Researcher: The target is the SRPBCC domain-containing protein from Cyberlindnera fabianii: MSFFKQTITTEITINATPEQVRRALLDFASWDEWNPMVNQVTLGDKTPEELEPGDEIGVNFVVLGDMAAEVEILSNTESEFSWVGKLLTGYVFQGRHFFKFTALEETGVTKTKFVHGEDFSGALVPIYFALSSVEKSRKNYINLNKRFKAHVEKLAL

The starting minibinder is: SRERREEIIERAREAAEALKASMSPEEIEAWIDALRPNIRRLKKRGDNSALTRLVIEILEAILEVPRA

Predicted structure:
């Protein structure tokens, strides 16, 4: 009985190392060039690499019609970058947005398994997915993955 | 933005109607049991922001839709 929770998980292989993937992901200034879900990040005095769990950043969700929000960083490691955004409270609606990037070895070449998704929870989750559908929402994550892959692989040439 | 707010509330009401028509009585009861504390909690915050009022109205609209 988990209809107040919904998870979207997607995966793509990127022909670059996890370090290259992470560096490209944390280059927030480039997001308006490739990121179809978020086009702007607002930082305080920290660099993206200095962000720690508990820090807050501003994010403009262009995919939601330019919805500006503040999100809380949950992880910023060599293999994960994630945040949580809440609508008023997490009991009403929250999303834990995650990017994971781990090594894949193929014939002596290191590539990246890039896992991208979101854990939704809260009382409004059924309404949100009734209006948006899970399948339609999932396409936004897949689209991001494809554009990010192209962006990173172009840099790695 | 009053027109946009009213449109959002009406779309939420329509979605709630469709969802309740497809849900079991047990699922509907669980949803109602989650919604009521959220409404109380939001009202007790004393936050009169437009966003808080909109969210409260959406939650109340969901409760008002009859069980199928």
């Amino acid at each position: 009985m988990s209809f107040f929770k919904q998870t979207i998980t997607t995966e793509i292989t990127i022909n670059a190392t996890p370090e290259q993937v992470r560096r490209a992901l944390l280059d927030f200034a480039s997001w308006d060039e490739w990121n179809p879900m978020v086009n702007q990040v607002t930082l305080g005095d920290k660099t993206p690499e200095e962000l720690e769990p508990g820090d807050e950043i501003g994010v403009n969700f262009v995919v939601l019609g330019d919805m500006a929000a503040e999100v809380e960083i949950l992880s910023n490691t060599e293999s994960e970058f994630s945040w949580v955004g809440k609508l008023l409270t997490g009991y009403v609606f929250q999303g834990r947005h995650f990017f994971k990037f781990t090594a894949l070895e193929e014939t002596g070449v290191t590539k990246t398994k890039f896992v991208h998704g979101e854990d939704f929870s809260g009382a409004l989750v059924p309404i949100y997915f009734a209006l948006s559908s899970v399948e339609k929402s999932r396409k936004n994550y897949i689209n991001l993955n494809k554009r990010f892959k192209a962006h990173v692989e172009k840099l790695a040439l | 933005s009053r027109e946009r707010r009213e449109e959002i509330i009406e779309r939420a009401r329509e979605a709630a109607e469709a969802l309740k028509a497809s849900m079991s009585p047990e699922e509907i009861e669980a949803w109602i049991d989650a919604l009521r504390p959220n409404i109380r909690r939001l009202k007790k915050r004393g936050d009169n922001s437009a966003l808080t009022r909109l969210v409260i109205e959406i939650l109340e609209a969901i409760l008002e839709v009859p069980r199928a």

Modeller: All structures and outcomes here come from computation, not from experimental measurement.

Researcher: What does I58F do in the binder's third helix?

Modeller: It is predicted to weaken binding greatly. Ile58 only grazes the target's Leu124, yet with phenylalanine the binder has no reliable placement. The rigid ring may not fit there.

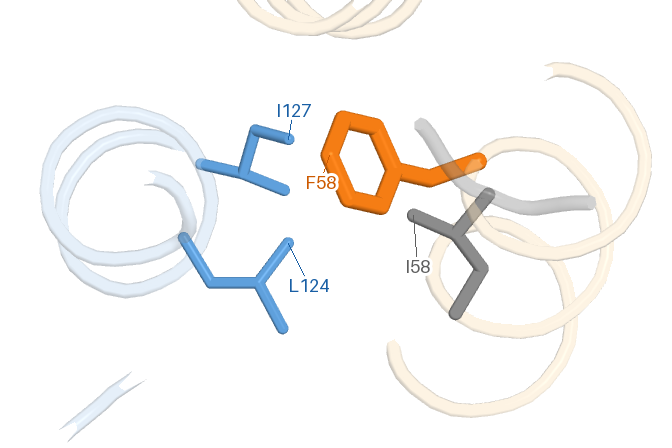
I58F beside the target's Leu124 and Ile127, with the old side chain gray, the new one orange and target residues blue. Dashes in these pictures mark polar contacts in a single prediction; the text counts only contacts that most of the models share.

Researcher: And I58R, at the same position?

Modeller: This too is a much poorer predicted binder, with an uncertain binding mode. Arginine would bring a charge close to the target's nonpolar Leu124. Both results suggest that the position favors a compact aliphatic side chain.

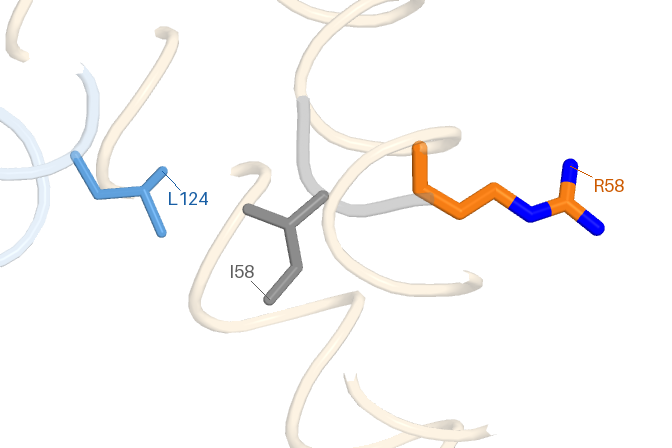
I58R near the target's Leu124, with the variant overlaid on the earlier pose.

Researcher: What about N38S+R41Q in helix 2?

Modeller: The pair is predicted to be tolerated, with essentially no change, so the starting design remains the baseline. Asn38 and Arg41 both lie against the target's Tyr91, and Asn38 hydrogen-bonds to its backbone. The shorter replacements only brush it, suggesting that these contacts contribute little.

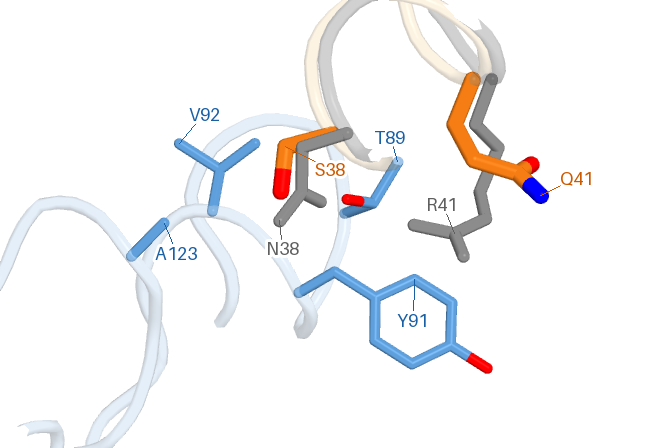
N38S+R41Q with the target's Thr89, Tyr91, Val92 and Ala123.

Researcher: How does A34V fare in that helix?

Modeller: It is predicted to strengthen binding greatly and becomes the baseline. Ala34 touches the target's Phe4, while valine reaches both Phe4 and Ala123, probably filling a nonpolar gap between those loop residues. The binder's Arg11 also gains contact with the target's Leu131.

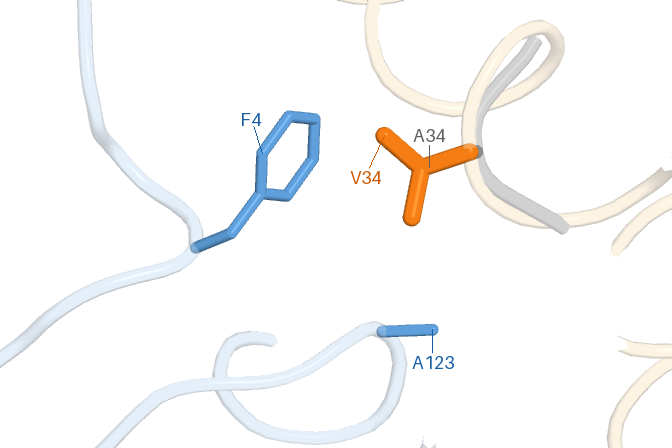
A34V with the target's Phe4 and Ala123.

Researcher: What happens with R11Y+L59F?

Modeller: The candidate is a far poorer predicted binder. Tyr11, in helix 1, keeps little of arginine's contact with the target's Leu131. Phe59, in helix 3, adds the target's Val92 and Ala123 to leucine's contact with Leu124, but the binder's Asn38 loses a hydrogen bond to the Val92 backbone. Either substitution could be responsible.

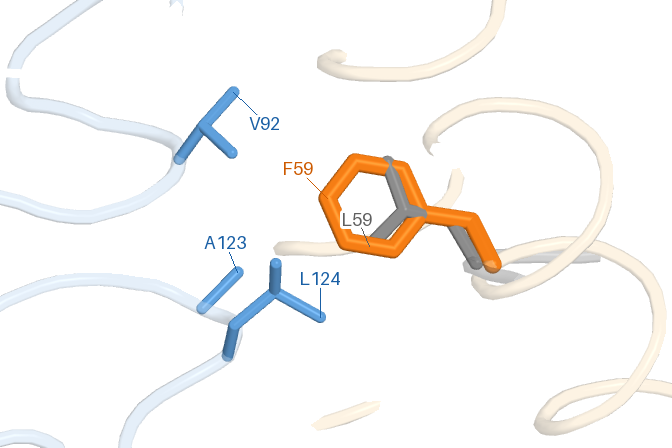
L59F with the target's Val92, Ala123 and Leu124.

Researcher: And M23A+E27R?

Modeller: Together they are predicted to weaken binding. Position 23, in a binder loop, still touches the target's Phe3, and Arg27 in helix 2 reaches that ring, whereas glutamate only skimmed the target's Met1. Alanine may cover the ring less well than methionine, and the binder's Arg11 loses Leu131, but the cause is not isolated.

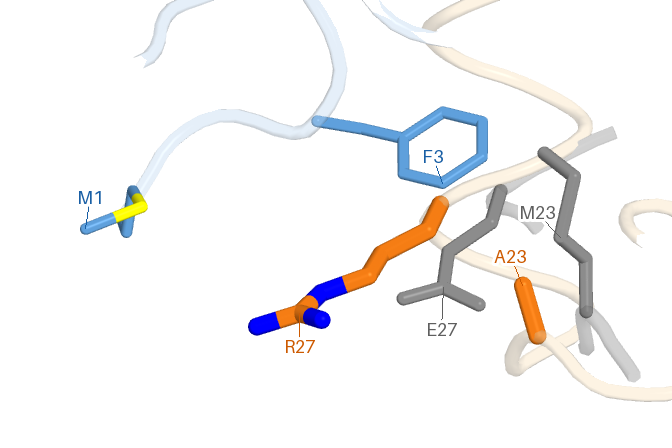
M23A+E27R with the target's Met1 and Phe3.

Researcher: What comes of A18R+E57D?

Modeller: This is a better predicted binder, and both substitutions join the baseline. Ala18 in helix 1 has no lasting target contact, but the longer arginine hydrogen-bonds to the backbone of the target's Ala130. Position 57 in helix 3 makes no consistent contact either way. The new bond is a plausible explanation, though neither change is assessed alone.

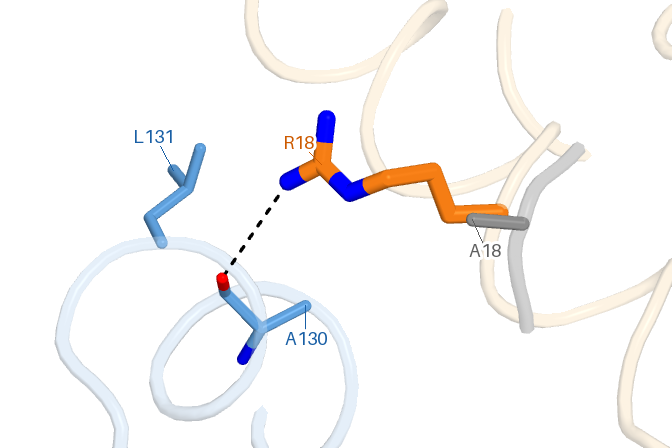
A18R with the target's Ala130 and Leu131.

Researcher: What about A15Y, a turn earlier in helix 1?

Modeller: It is predicted to be severely damaging, leaving no dependable model of the complex. Ala15 sits against the target's Leu131, where there is probably too little room for tyrosine.

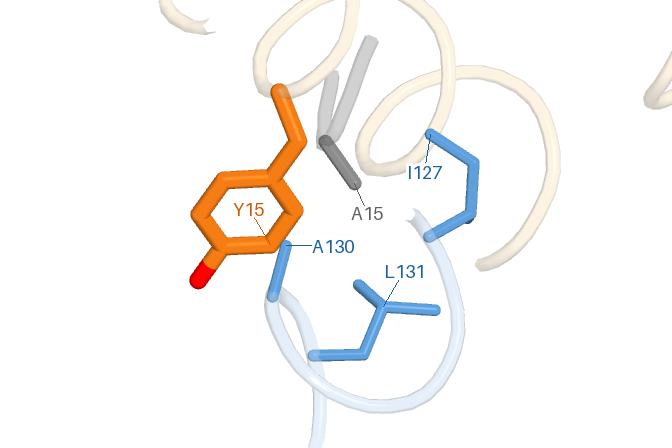
A15Y with the target's Ile127, Ala130 and Leu131.

Researcher: How does W31F compare with the baseline?

Modeller: It is a much poorer predicted binder and cannot be placed with confidence. Trp31 in helix 2 contacts the target's Phe3, Phe4, Pro126 and Ile127, and hydrogen-bonds to the Ala123 backbone. Phenylalanine is smaller and lacks a side-chain donor, and either difference may matter.

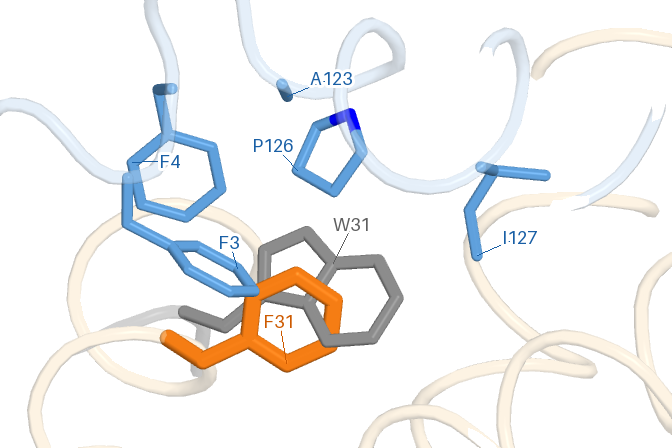
W31F with the target's Phe3, Phe4, Ala123, Pro126 and Ile127.

Researcher: And A15S+L51I?

Modeller: The pair is predicted to weaken binding sharply. The binder shifts, and Ser15 trades alanine's contact with the target's Leu131 for glancing ones nearby. Position 51 in helix 3 leaves the target's Leu87 and Leu88 for Met67. Serine's polarity or isoleucine's different branching could disturb these nonpolar contacts.

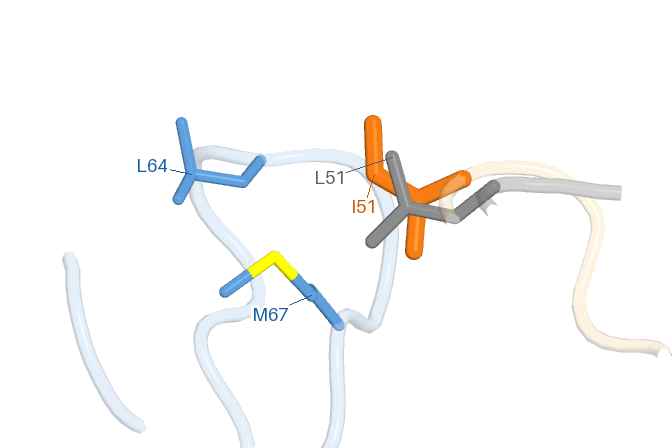
L51I with the target's Leu64 and Met67, the old binder overlaid on the new pose.

Researcher: What does A15D+I58E do?

Modeller: It is predicted to be highly damaging, and no trustworthy pose emerges. The substitutions would put carboxylates near the target's Leu131 and Leu124, respectively. Shedding water from charged groups beside leucines is costly, which may explain the result.

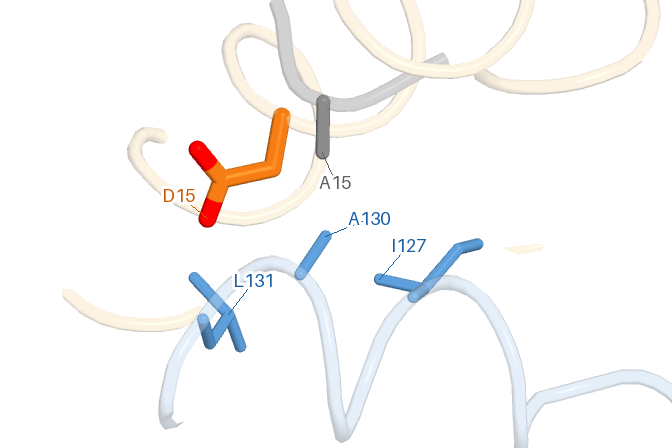
A15D with the target's Ile127, Ala130 and Leu131.

Researcher: What about A12E in helix 1?

Modeller: The candidate is a far poorer predicted binder, again without a reliable placement. Ala12 makes only faint contact with the target's Ile127, but a negative charge may be unwelcome so close to that hydrophobic surface.

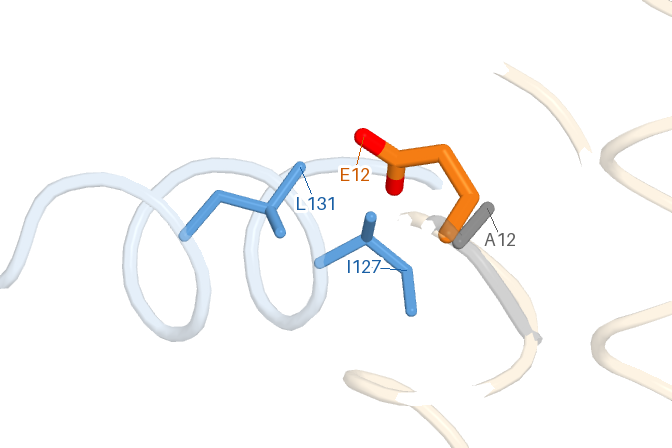
A12E near the target's Ile127 and Leu131, with the variant overlaid on the earlier pose.

Researcher: How does L19F+A30P turn out?

Modeller: It is predicted to weaken binding substantially, and the binder repositions. Leu19 in helix 1 touches the target's Pro126, Ile127 and Ala130, and phenylalanine exchanges Ala130 for Phe4. Position 30 moves from the target's Phe4 to Met1, while the binder's Trp31 loses Phe3 and Pro126. The added bulk, or proline distorting helix 2, could be the cause.

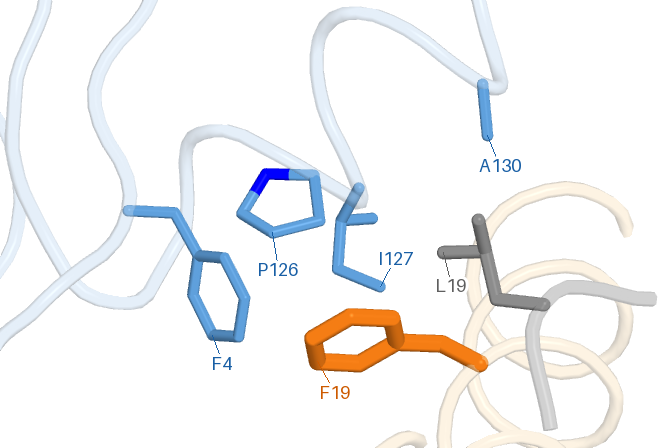
L19F with the target's Phe4, Pro126, Ile127 and Ala130.

Researcher: And A12V+W31Y+P66L?

Modeller: The combination is predicted to be advantageous and becomes the baseline. Tyr31 retains tryptophan's contacts with the target's Phe3, Phe4 and Pro126, giving up Ile127. It also keeps the hydrogen bond to Ala123, so the missing donor may explain the W31F result. Val12, like alanine, just brushes the target's Ile127, and position 66 in helix 3 stays clear of the target. Elsewhere, the binder's Thr52 gains Leu88, and its Leu19 swaps Ile127 and Ala130 for Phe3. No single substitution can be credited.

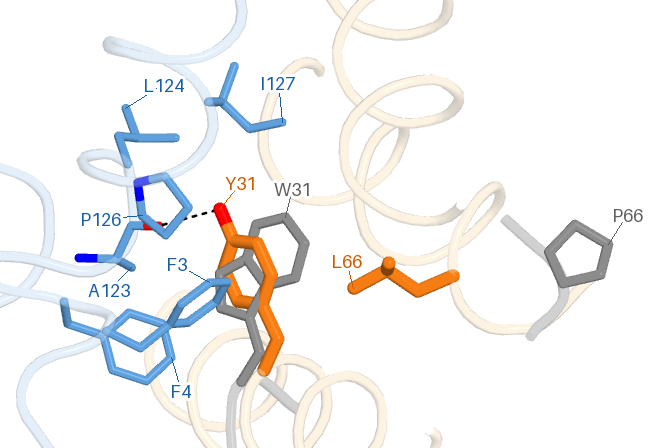
W31Y+P66L with the target's Phe3, Phe4, Ala123, Leu124, Pro126 and Ile127.

Researcher: What is the effect of V34F+L59F?

Modeller: This is a poorer predicted binder. Phe34 keeps valine's partners, the target's Phe4 and Ala123, and Phe59 again extends from Leu124 to Val92 and Ala123. However, the binder's Asn38 and Arg41 lose the target's Tyr91, and its Leu42 loses Leu88. The larger rings may prop that end of helix 2 away.

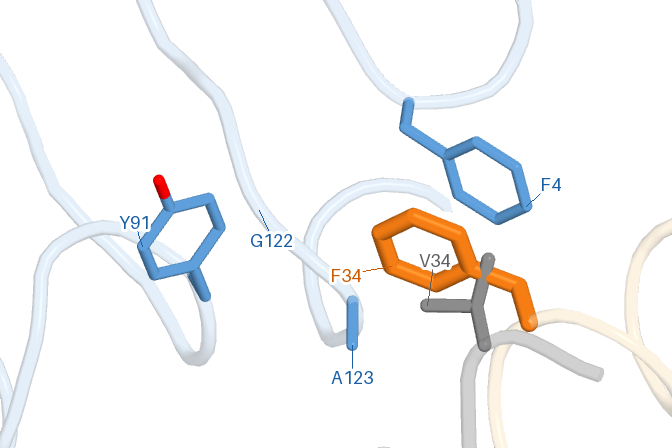
V34F with the target's Phe4, Tyr91, Gly122 and Ala123.

Researcher: And Y31I+R45V?

Modeller: The pair is predicted to weaken binding greatly, with a changed pose. Ile31 touches the target's Phe4 and Ala123 but loses Phe3, Pro126 and the hydrogen bond. Val45, further along helix 2, loses arginine's light contact with the target's Leu88 and Thr89. Position 31 seems the likelier cause, given W31F.

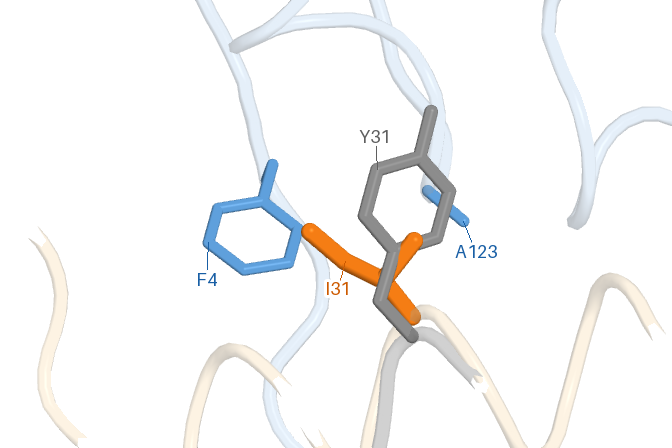
Y31I with the target's Phe4 and Ala123, the old binder overlaid on the new pose.

Researcher: Which design is best overall?

Modeller: The one carrying A12V+A18R+W31Y+A34V+E57D+P66L is a far better predicted binder than the start, with a confidently modelled interface: SRERREEIIERVREAAERLKASMSPEEIEAYIDVLRPNIRRLKKRGDNSALTRLVIDILEAILEVLRA

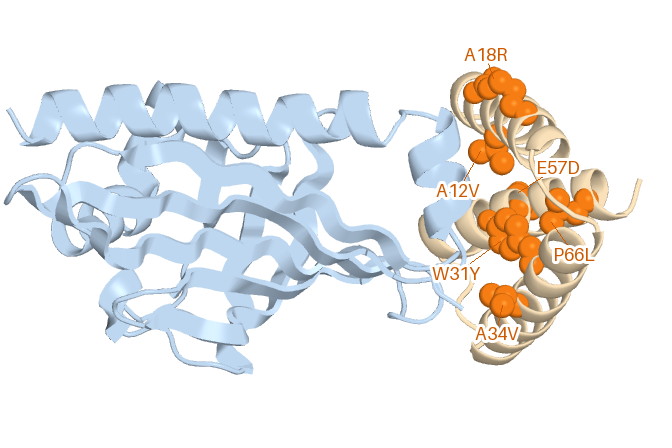
The final complex, with the target pale blue, the binder pale orange and side chains that differ from the start as orange spheres.

Researcher: What does this target want from a binder?

Modeller: The predictions favor a largely nonpolar face with hydrogen bonds to the target's backbone. Binder position 31 appears to need an aromatic donor, tyrosine or tryptophan, that covers the target's Phe3, Phe4 and Pro126 and bonds to Ala123. Valine at 34 gives the clearest single gain, against Phe4 and Ala123.

In the binder's first helix and following loop, the favored residues are a small alanine at 15 against the target's Leu131, Arg18 reaching the Ala130 backbone, and Leu19 and Met23 beside Phe3. In its third helix, aliphatic residues suit the target's own: Leu51 and Val55 meet Leu87 and Leu88, Leu59 meets Leu124, and Ile62 meets Ile127. Binder positions 38 and 41 accept smaller polar residues.

The predictions argue against charges at binder positions 12 and 58, aromatic bulk at 15 and 58, and losing the donor at 31. Polar residues at 15, phenylalanine at 19, 34 or 59, and proline at 30 also look unfavorable, although that evidence comes only from combined substitutions.